# Reshaping a minibinder against an archaeal nucleotidyltransferase domain

The binder covered a mostly helical surface, with aromatic and aliphatic side chains bordered by charged ones and an adjoining loop. This surface belonged to the polymerase beta nucleotidyltransferase domain-containing protein from Thermoprotei archaeon.

Target sequence: MNLERLLSSLTTEVGRLAARYGVIYALLFGSAATGGFKEYSDLDLAVMFEDGSNAALKASTLALDLEEALGVKVDVVPLNEADYVLSFEAFSTGILIHCADRSVFIEDKANAFDRFHDFQPLFERLYRRAVEGIKAAAAGNQG

Starting binder, 79 residues: SARAEVVRLLRELLRGPSMPSEEFVDRLLAAAEELSQEELDEAEEELLERAGGGPKARRRVEEYFRQLRRIVREVHAHR

Structure prediction before any mutation:
Amino acid sequence: MNLERLLSSLTTEVGRLAARYGVIYALLFGSAATGGFKEYSDLDLAVMFEDGSNAALKASTLALDLEEALGVKVDVVPLNEADYVLSFEAFSTGILIHCADRSVFIEDKANAFDRFHDFQPLFERLYRRAVEGIKAAAAGNQG
Amino acid sequence: SARAEVVRLLRELLRGPSMPSEEFVDRLLAAAEELSQEELDEAEEELLERAGGGPKARRRVEEYFRQLRRIVREVHAHR
């Protein structure tokens, strides 16, 4: 199945299921969104639910419904619970395939970019510094 | 206390978007490394109460502590 037909089918099925799960918007991201998709690849879908309660369970259940409908494995990630790196990846590389509220989507996307630019410099440096400390402790045992 | 230092440093970061100095990073890491996961949870709750900035500020605090927990867990695993 080529990517164009799969994307069309995914869009149709997400649209059909959106009201049941309370989906505000959905983004196809990962290899399928960036041109690295292969016949055996999983689909990565990022979903924002209206109600974040039990978002992980809703995502898992939605993933099973989509896999049944499409015949391919779909990994659904609830954006309600995503960290700043995952959120940025989804918004920056993703294809919007369903949207019930464009204003919420636009605001959430802007926030994801703001959060990434605020956090990445801090956490990259913290992680690097922590790794340096671990390496220094290991080297001291040999000195 | 190390908990108070983490809360103070992150509160300062919430007030402005400026790029943190290497000294800021060193101080934050040194303080956070002294805390248990439970103490990091307590620090998060304290900062959420004090931040007062609505949903955007709350999401930023939650993200800071999500990442700090990961980093501290890694450091402690190598002690």

All structures and effects here were predicted, and none was measured. Each variant was built on, and compared with, the best design so far, called the reference.

## Val25 to Lys

Binder Val25, in helix 2, rested against target Arg125 and Leu126. Owing to its replacement, the complex was predicted to weaken. No reliable binding arrangement emerged, perhaps because lysine brought positive charge beside an arginine and a leucine.

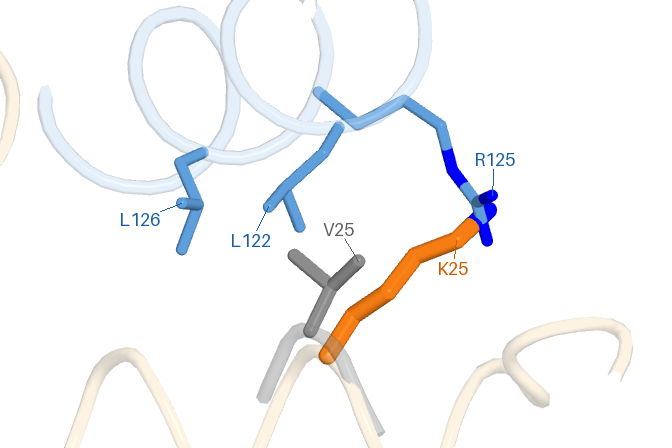
Val25 to Lys laid onto the earlier pose, with the old side chain gray, the new orange, and target Leu122, Arg125 and Leu126 blue. In every panel, a dashed line is a polar contact in that particular model; some don't hold up in repeat predictions, and the text doesn't count them.

## Leu13 to Val, Val25 to Ile, Glu63 to Phe

Binder Leu13 grazed target Leu122, and Val25 met target Arg125 and Leu126. Glu63, in binder helix 4, touched target Asp83, Tyr84 and Phe119, hydrogen-bonded to the Tyr84 backbone and formed a salt bridge with Arg115. In this variant, the binder's predicted hold was weaker. Its placement was uncertain, possibly because phenylalanine could not make glutamate's polar bonds.

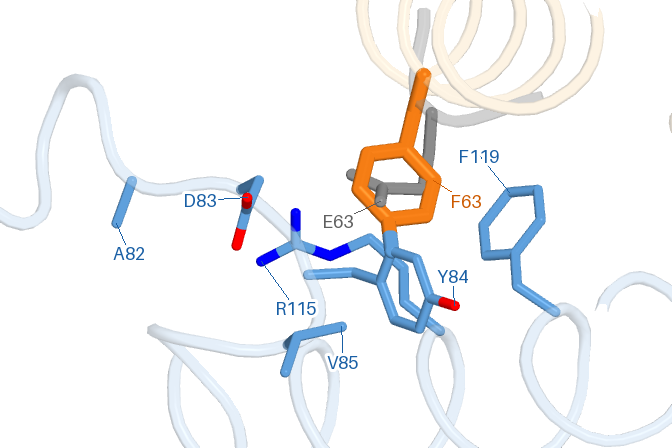
Glu63 to Phe, with target Asp83, Tyr84, Arg115 and Phe119.

## Leu13 to Val, Arg70 to Glu, Val75 to Phe

Binder Leu13 and Val75 only brushed the target, the latter at Ala130 and Ile134, while binder Arg70 had no steady partner. The variant lost predicted affinity. It had no dependable pose, and the sparse original contacts did not explain why.

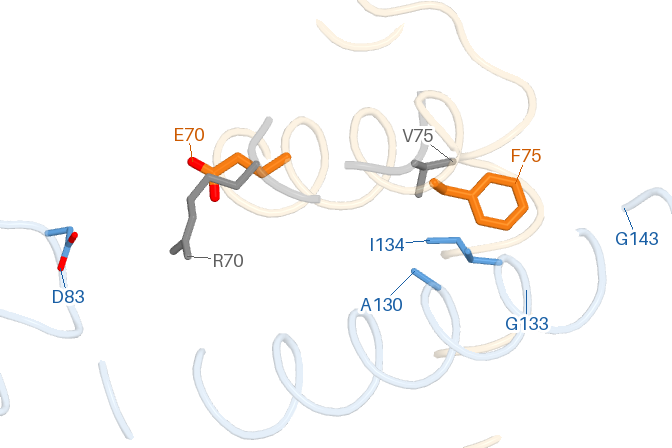
Val75 to Phe and Arg70 to Glu, with target Asp83, Ala130 and Ile134.

## Asp26 to Tyr, Glu63 to Tyr

These binder carboxylates paired with target Arg129 and Arg115, respectively. With both replaced, the modelled complex weakened. No clear pose remained, plausibly because neutral tyrosines could not sustain the salt bridges.

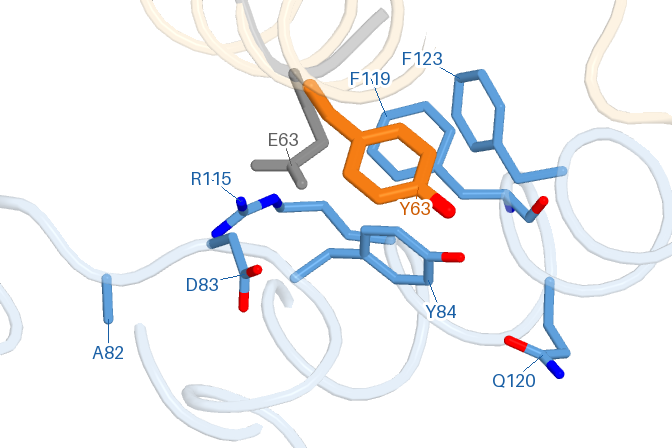
Glu63 to Tyr laid onto the earlier pose, with target Tyr84, Arg115 and Phe119.

## Glu22 to Leu, Glu63 to Leu

Binder Glu22, in helix 2, paired with target Arg125, as Glu63 did with target Arg115. In the double leucine variant, the computed hold was weaker. The binding geometry was unresolved; hydrocarbon probably substituted poorly for charge beside these arginines.

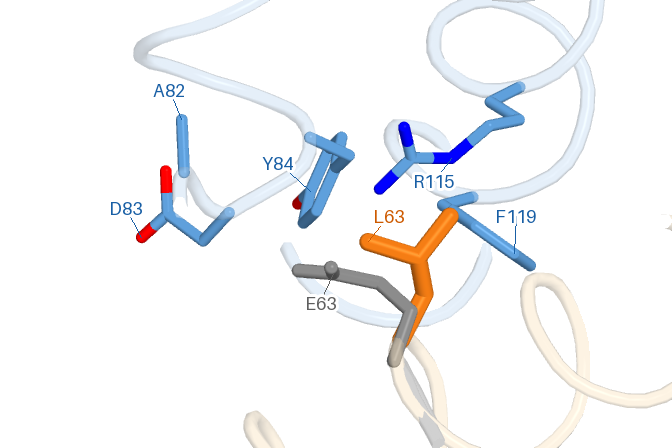
Glu63 to Leu laid onto the earlier pose, with target Tyr84 and Arg115.

## Glu63 to Asp

Binder Glu63 reached both the target's Tyr84 backbone and its Arg115. The aspartate variant lost predicted affinity and could not be placed reliably. Since the charge was retained, side-chain reach seemed to matter.

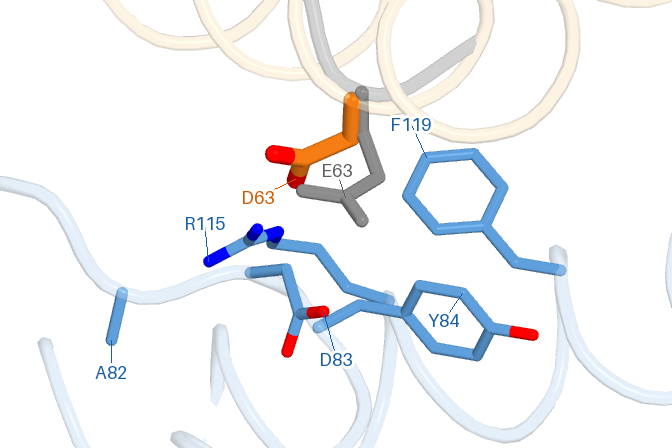
Glu63 to Asp laid onto the earlier pose, with target Tyr84 and Arg115.

## Gln67 to Leu, Ile71 to Phe

In binder helix 4, Gln67 lay against target Tyr84 and Phe123, and Ile71 against target Leu126 and Tyr127. Owing to these replacements, the complex was expected to weaken. No trustworthy pose emerged, though crowding by the larger ring was one possible cause.

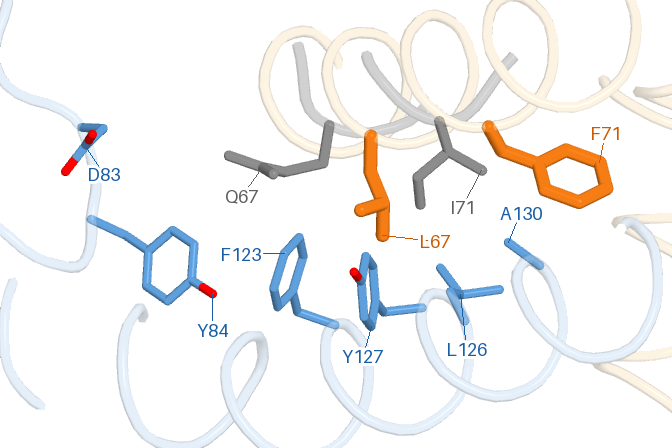
Gln67 to Leu and Ile71 to Phe, with target Tyr84, Phe123, Leu126 and Tyr127.

## Glu62 to Lys, Glu74 to Met

On the same binder helix, Glu62 had no steady contact and Glu74 skimmed target Ile134. In this variant, the predicted hold was stronger, and it became the reference. Lys62 remained unengaged, while Met74 settled against target Tyr127, Ala130, Val131 and Ile134. Flexible, nonpolar methionine probably suited that hydrophobic patch, although neither replacement was tested alone.

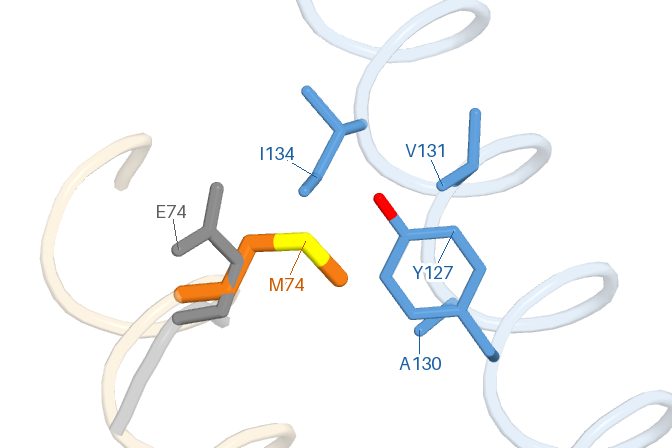
Glu74 to Met, with target Tyr127, Ala130, Val131 and Ile134.

## Ser21 to Ala, Lys56 to Phe, Arg60 to Ser

Binder Ser21 grazed target Arg125, and binder Lys56 had no steady partner. Arg60, in binder helix 4, touched target Phe119 and formed a salt bridge with Asp118. The variant lost predicted affinity. The binder shifted: Ala21 met target Asp118 and Phe119, Phe56 met target Val77 and Leu86, and Ser60 hydrogen-bonded to target Asp83. These contacts apparently did not repay the loss of the salt bridge and of the grip at binder Met19 and Pro20.

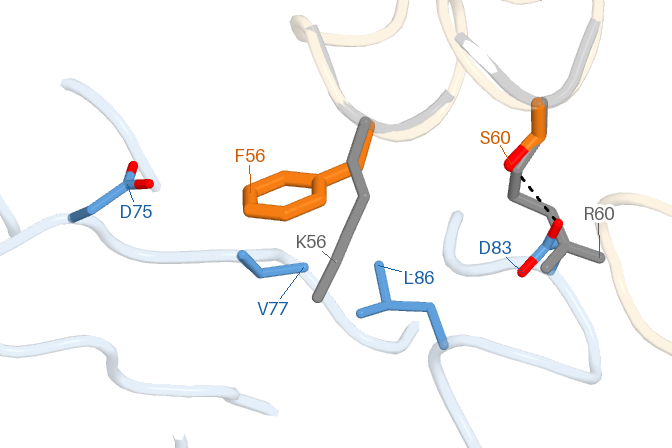
Arg60 to Ser and Lys56 to Phe, with the old binder laid onto the new pose beside target Val77, Asp83 and Leu86.

## Arg60 to Tyr, Glu63 to Asp

Binder Arg60 engaged target Asp118 and Phe119, while Glu63 spanned target Tyr84 and Arg115. With both replaced, the modelled complex stayed about as stable, and the reference stood. Tyr60 lay against target Arg115, Asp118 and Phe119, hydrogen-bonding to Asp118. Asp63 kept target Arg115 and Phe119 but lost Asp83 and Tyr84, so a gain and a loss may have cancelled.

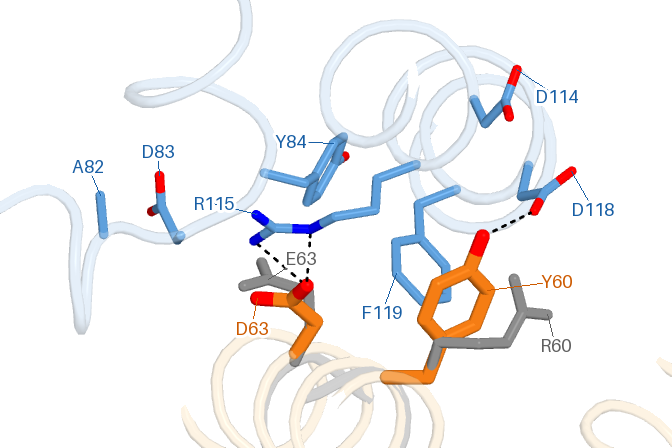
Glu63 to Asp and Arg60 to Tyr, with target Tyr84, Arg115, Asp118 and Phe119.

## Glu22 to Asp, Glu63 to Tyr

In the reference, binder Glu22 paired with target Arg125 and Arg129, and Glu63 bonded to target Tyr84 and Arg115. In this variant, the expected hold was weaker. No firm pose appeared, consistent with the earlier losses whenever position 63 gave up its carboxylate.

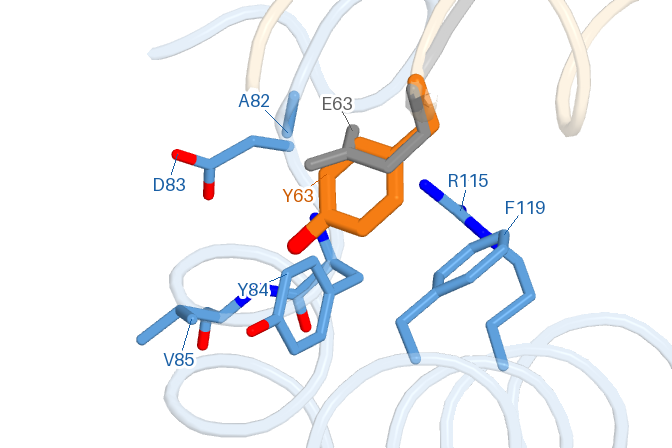
Glu63 to Tyr laid onto the earlier pose, with target Asp83, Tyr84 and Arg115.

## Arg60 to Tyr

Binder Arg60, the partner of target Asp118 and Phe119, was now replaced alone. The variant gained greatly in predicted affinity and became the reference. Tyr60 again covered target Arg115, Asp118 and Phe119 and hydrogen-bonded to Asp118, while binder Arg66 gained a bond to the target's Ala82 backbone. The ring probably improved packing while removing positive charge near target Arg115. By comparison, Asp63 appeared to have masked this benefit earlier.

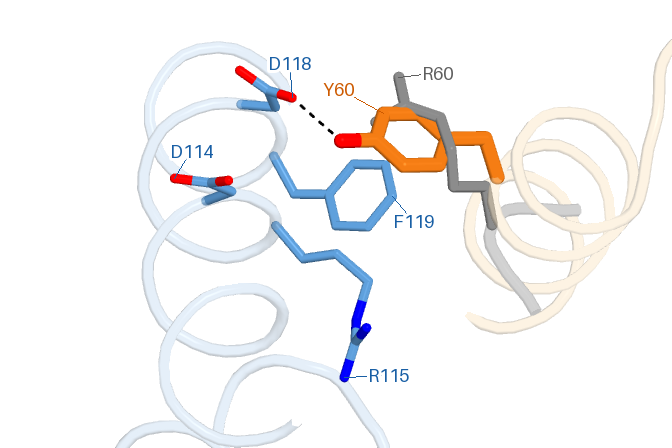
Arg60 to Tyr, with target Arg115, Asp118 and Phe119.

## Met19 to Asn, Gln37 to Met, Gly54 to Asp

Of these binder residues, only Met19, in a loop, steadily touched the target, at Pro121. The predicted complex held much as before, and the replacements were not kept. Asn19 hydrogen-bonded to target Arg125, perhaps an even exchange for the lost packing.

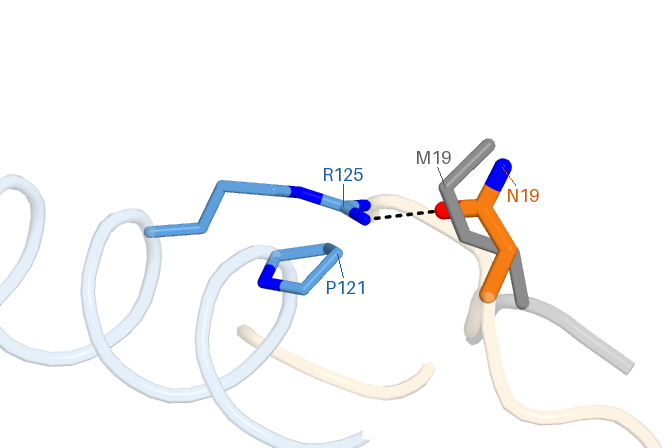
Met19 to Asn, with target Pro121 and Arg125.

## Pro55 to Lys

Pro55, in binder helix 4, had no lasting target contact. In the lysine variant, the computed hold was essentially unchanged, so the reference stayed. Lys55 also found no partner, suggesting a tolerant position outside the interface.

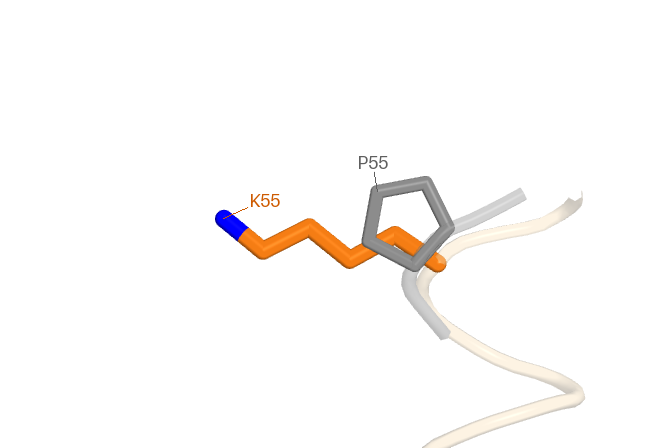
Pro55 to Lys, with no target residue near enough to draw.

## Met19 to Asn, Pro55 to Lys, Gln67 to Gly

Binder Met19 touched target Pro121, and binder Pro55 was unengaged. Binder Gln67 met target Tyr84 and Phe123 and hydrogen-bonded to Tyr127. The variant roughly kept its predicted affinity and was not adopted. Asn19 bonded to target Arg125, while Gly67 merely grazed target Phe123, so the glutamine seemed dispensable in this combination.

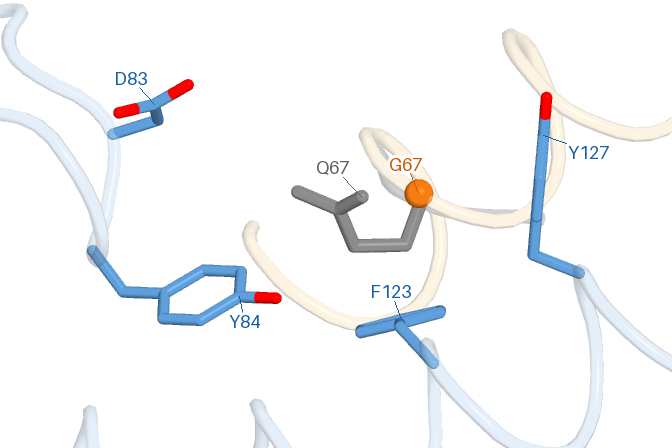
Gln67 to Gly, with target Tyr84, Phe123 and Tyr127.

## Pro20 to Met, Glu22 to Asp, Glu63 to Tyr

Binder Pro20 contacted target Leu122 and Arg125, Glu22 paired with target Arg125 and Arg128, and Glu63 bonded to the target's Tyr84 backbone. Owing to these replacements, the modelled complex weakened sharply. Met20 and Asp22 still held target Arg125, but the binder shifted. Tyr63 lay against target Val85, Phe116, Gln120 and Phe123, and binder Tyr60 lost its packing against target Arg115 and its hydrogen bond to Asp118. The bulky new ring may have displaced helix 4.

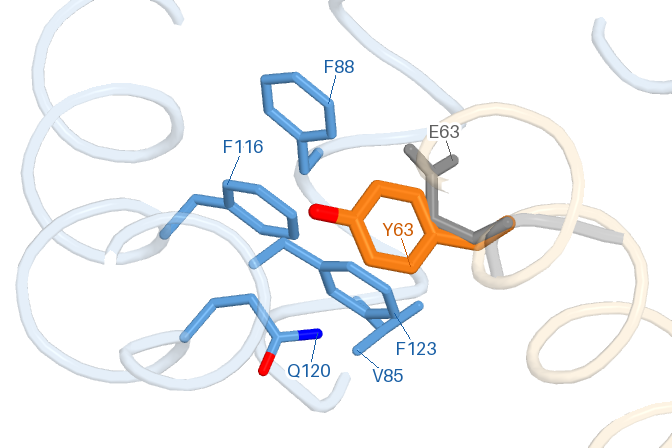
Glu63 to Tyr, with the old binder laid onto the new pose beside target Val85, Phe116, Gln120 and Phe123.

## Gly16 to Asn, Met19 to Asn, Gln67 to Gly

In the binder's loop, Gly16 had no steady partner and Met19 touched target Pro121; binder Gln67 met target Tyr84, Phe123 and Tyr127. In this variant, the predicted hold was stronger, making it the reference. Asn16 stayed unengaged, while Asn19 and Gly67 only brushed target Arg125 and Phe123, respectively. The contacts did not explain the gain. The earlier neutral result with Asn19, Lys55 and Gly67 hinted that Asn16 helped, perhaps through loop shape.

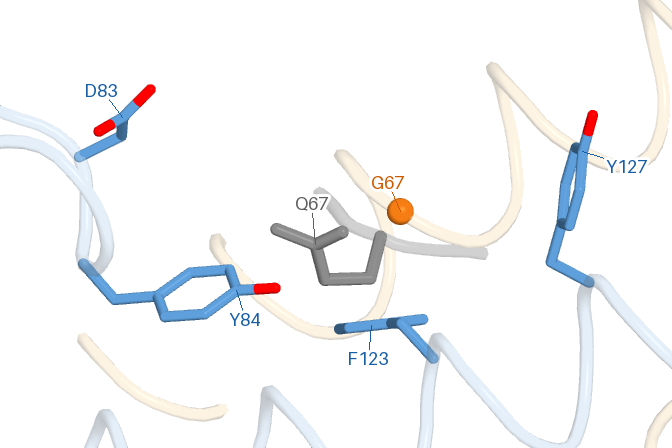
Gln67 to Gly, with target Asp83, Tyr84, Phe123 and Tyr127.

## Tyr60 to Trp, Arg66 to Gln

Binder Tyr60 covered target Arg115, Asp118 and Phe119, and Arg66 leaned on target Asp83. The variant suffered a large loss of predicted affinity. Trp60 lacked the contact with target Arg115 and the hydrogen bond to Asp118, Gln66 scarcely reached target Asp83, and binder Glu63 lost its bond to target Tyr84. Salt bridges gained elsewhere apparently did not compensate, and either replacement could have been responsible.

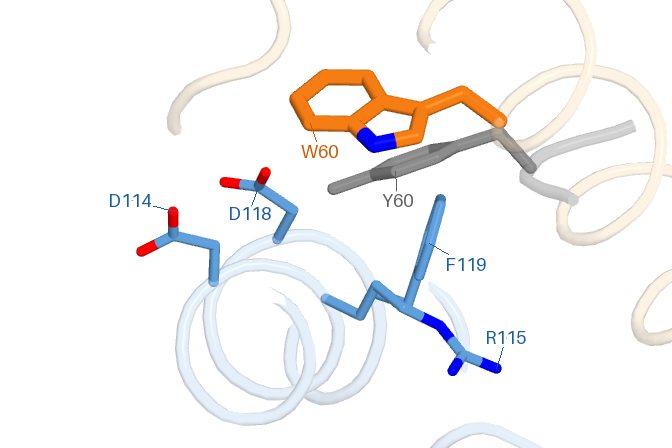
Tyr60 to Trp, with target Arg115, Asp118 and Phe119.

## The final design

The best design carried Gly16 to Asn, Met19 to Asn, Arg60 to Tyr, Glu62 to Lys, Gln67 to Gly and Glu74 to Met. It was predicted to bind far better than the start, with a confidently modelled interface.

Final sequence: SARAEVVRLLRELLRNPSNPSEEFVDRLLAAAEELSQEELDEAEEELLERAGGGPKARRYVKEYFRGLRRIVRMVHAHR

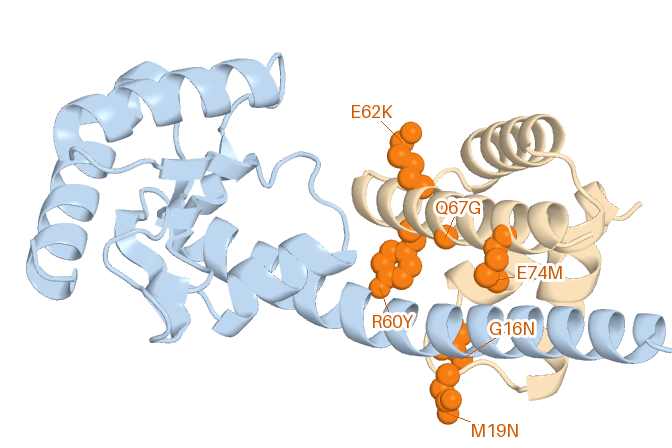
The final complex, with the target pale blue, the binder pale orange and side chains differing from the start as orange spheres.

## What the target wanted

On binder helix 4, the predictions favored tyrosine at 60, for packing and a hydrogen bond to target Asp118, and glutamate at 63, long enough to reach the target's Tyr84 backbone. Methionine at 74 probably helped by covering target Tyr127, Val131 and Ile134. The binder's hydrophobic Val25, Leu28, Leu29, Tyr64 and Ile71 covered the target face from Phe119 to Ala130, while its acidic Glu22 and Asp26 answered target Arg125 and Arg129.

The predictions disfavored lysine at binder position 25 and a shorter acid at 63. Leucine or aromatic rings at 63, and serine or tryptophan at 60, also fared poorly, although these were tried only alongside other replacements.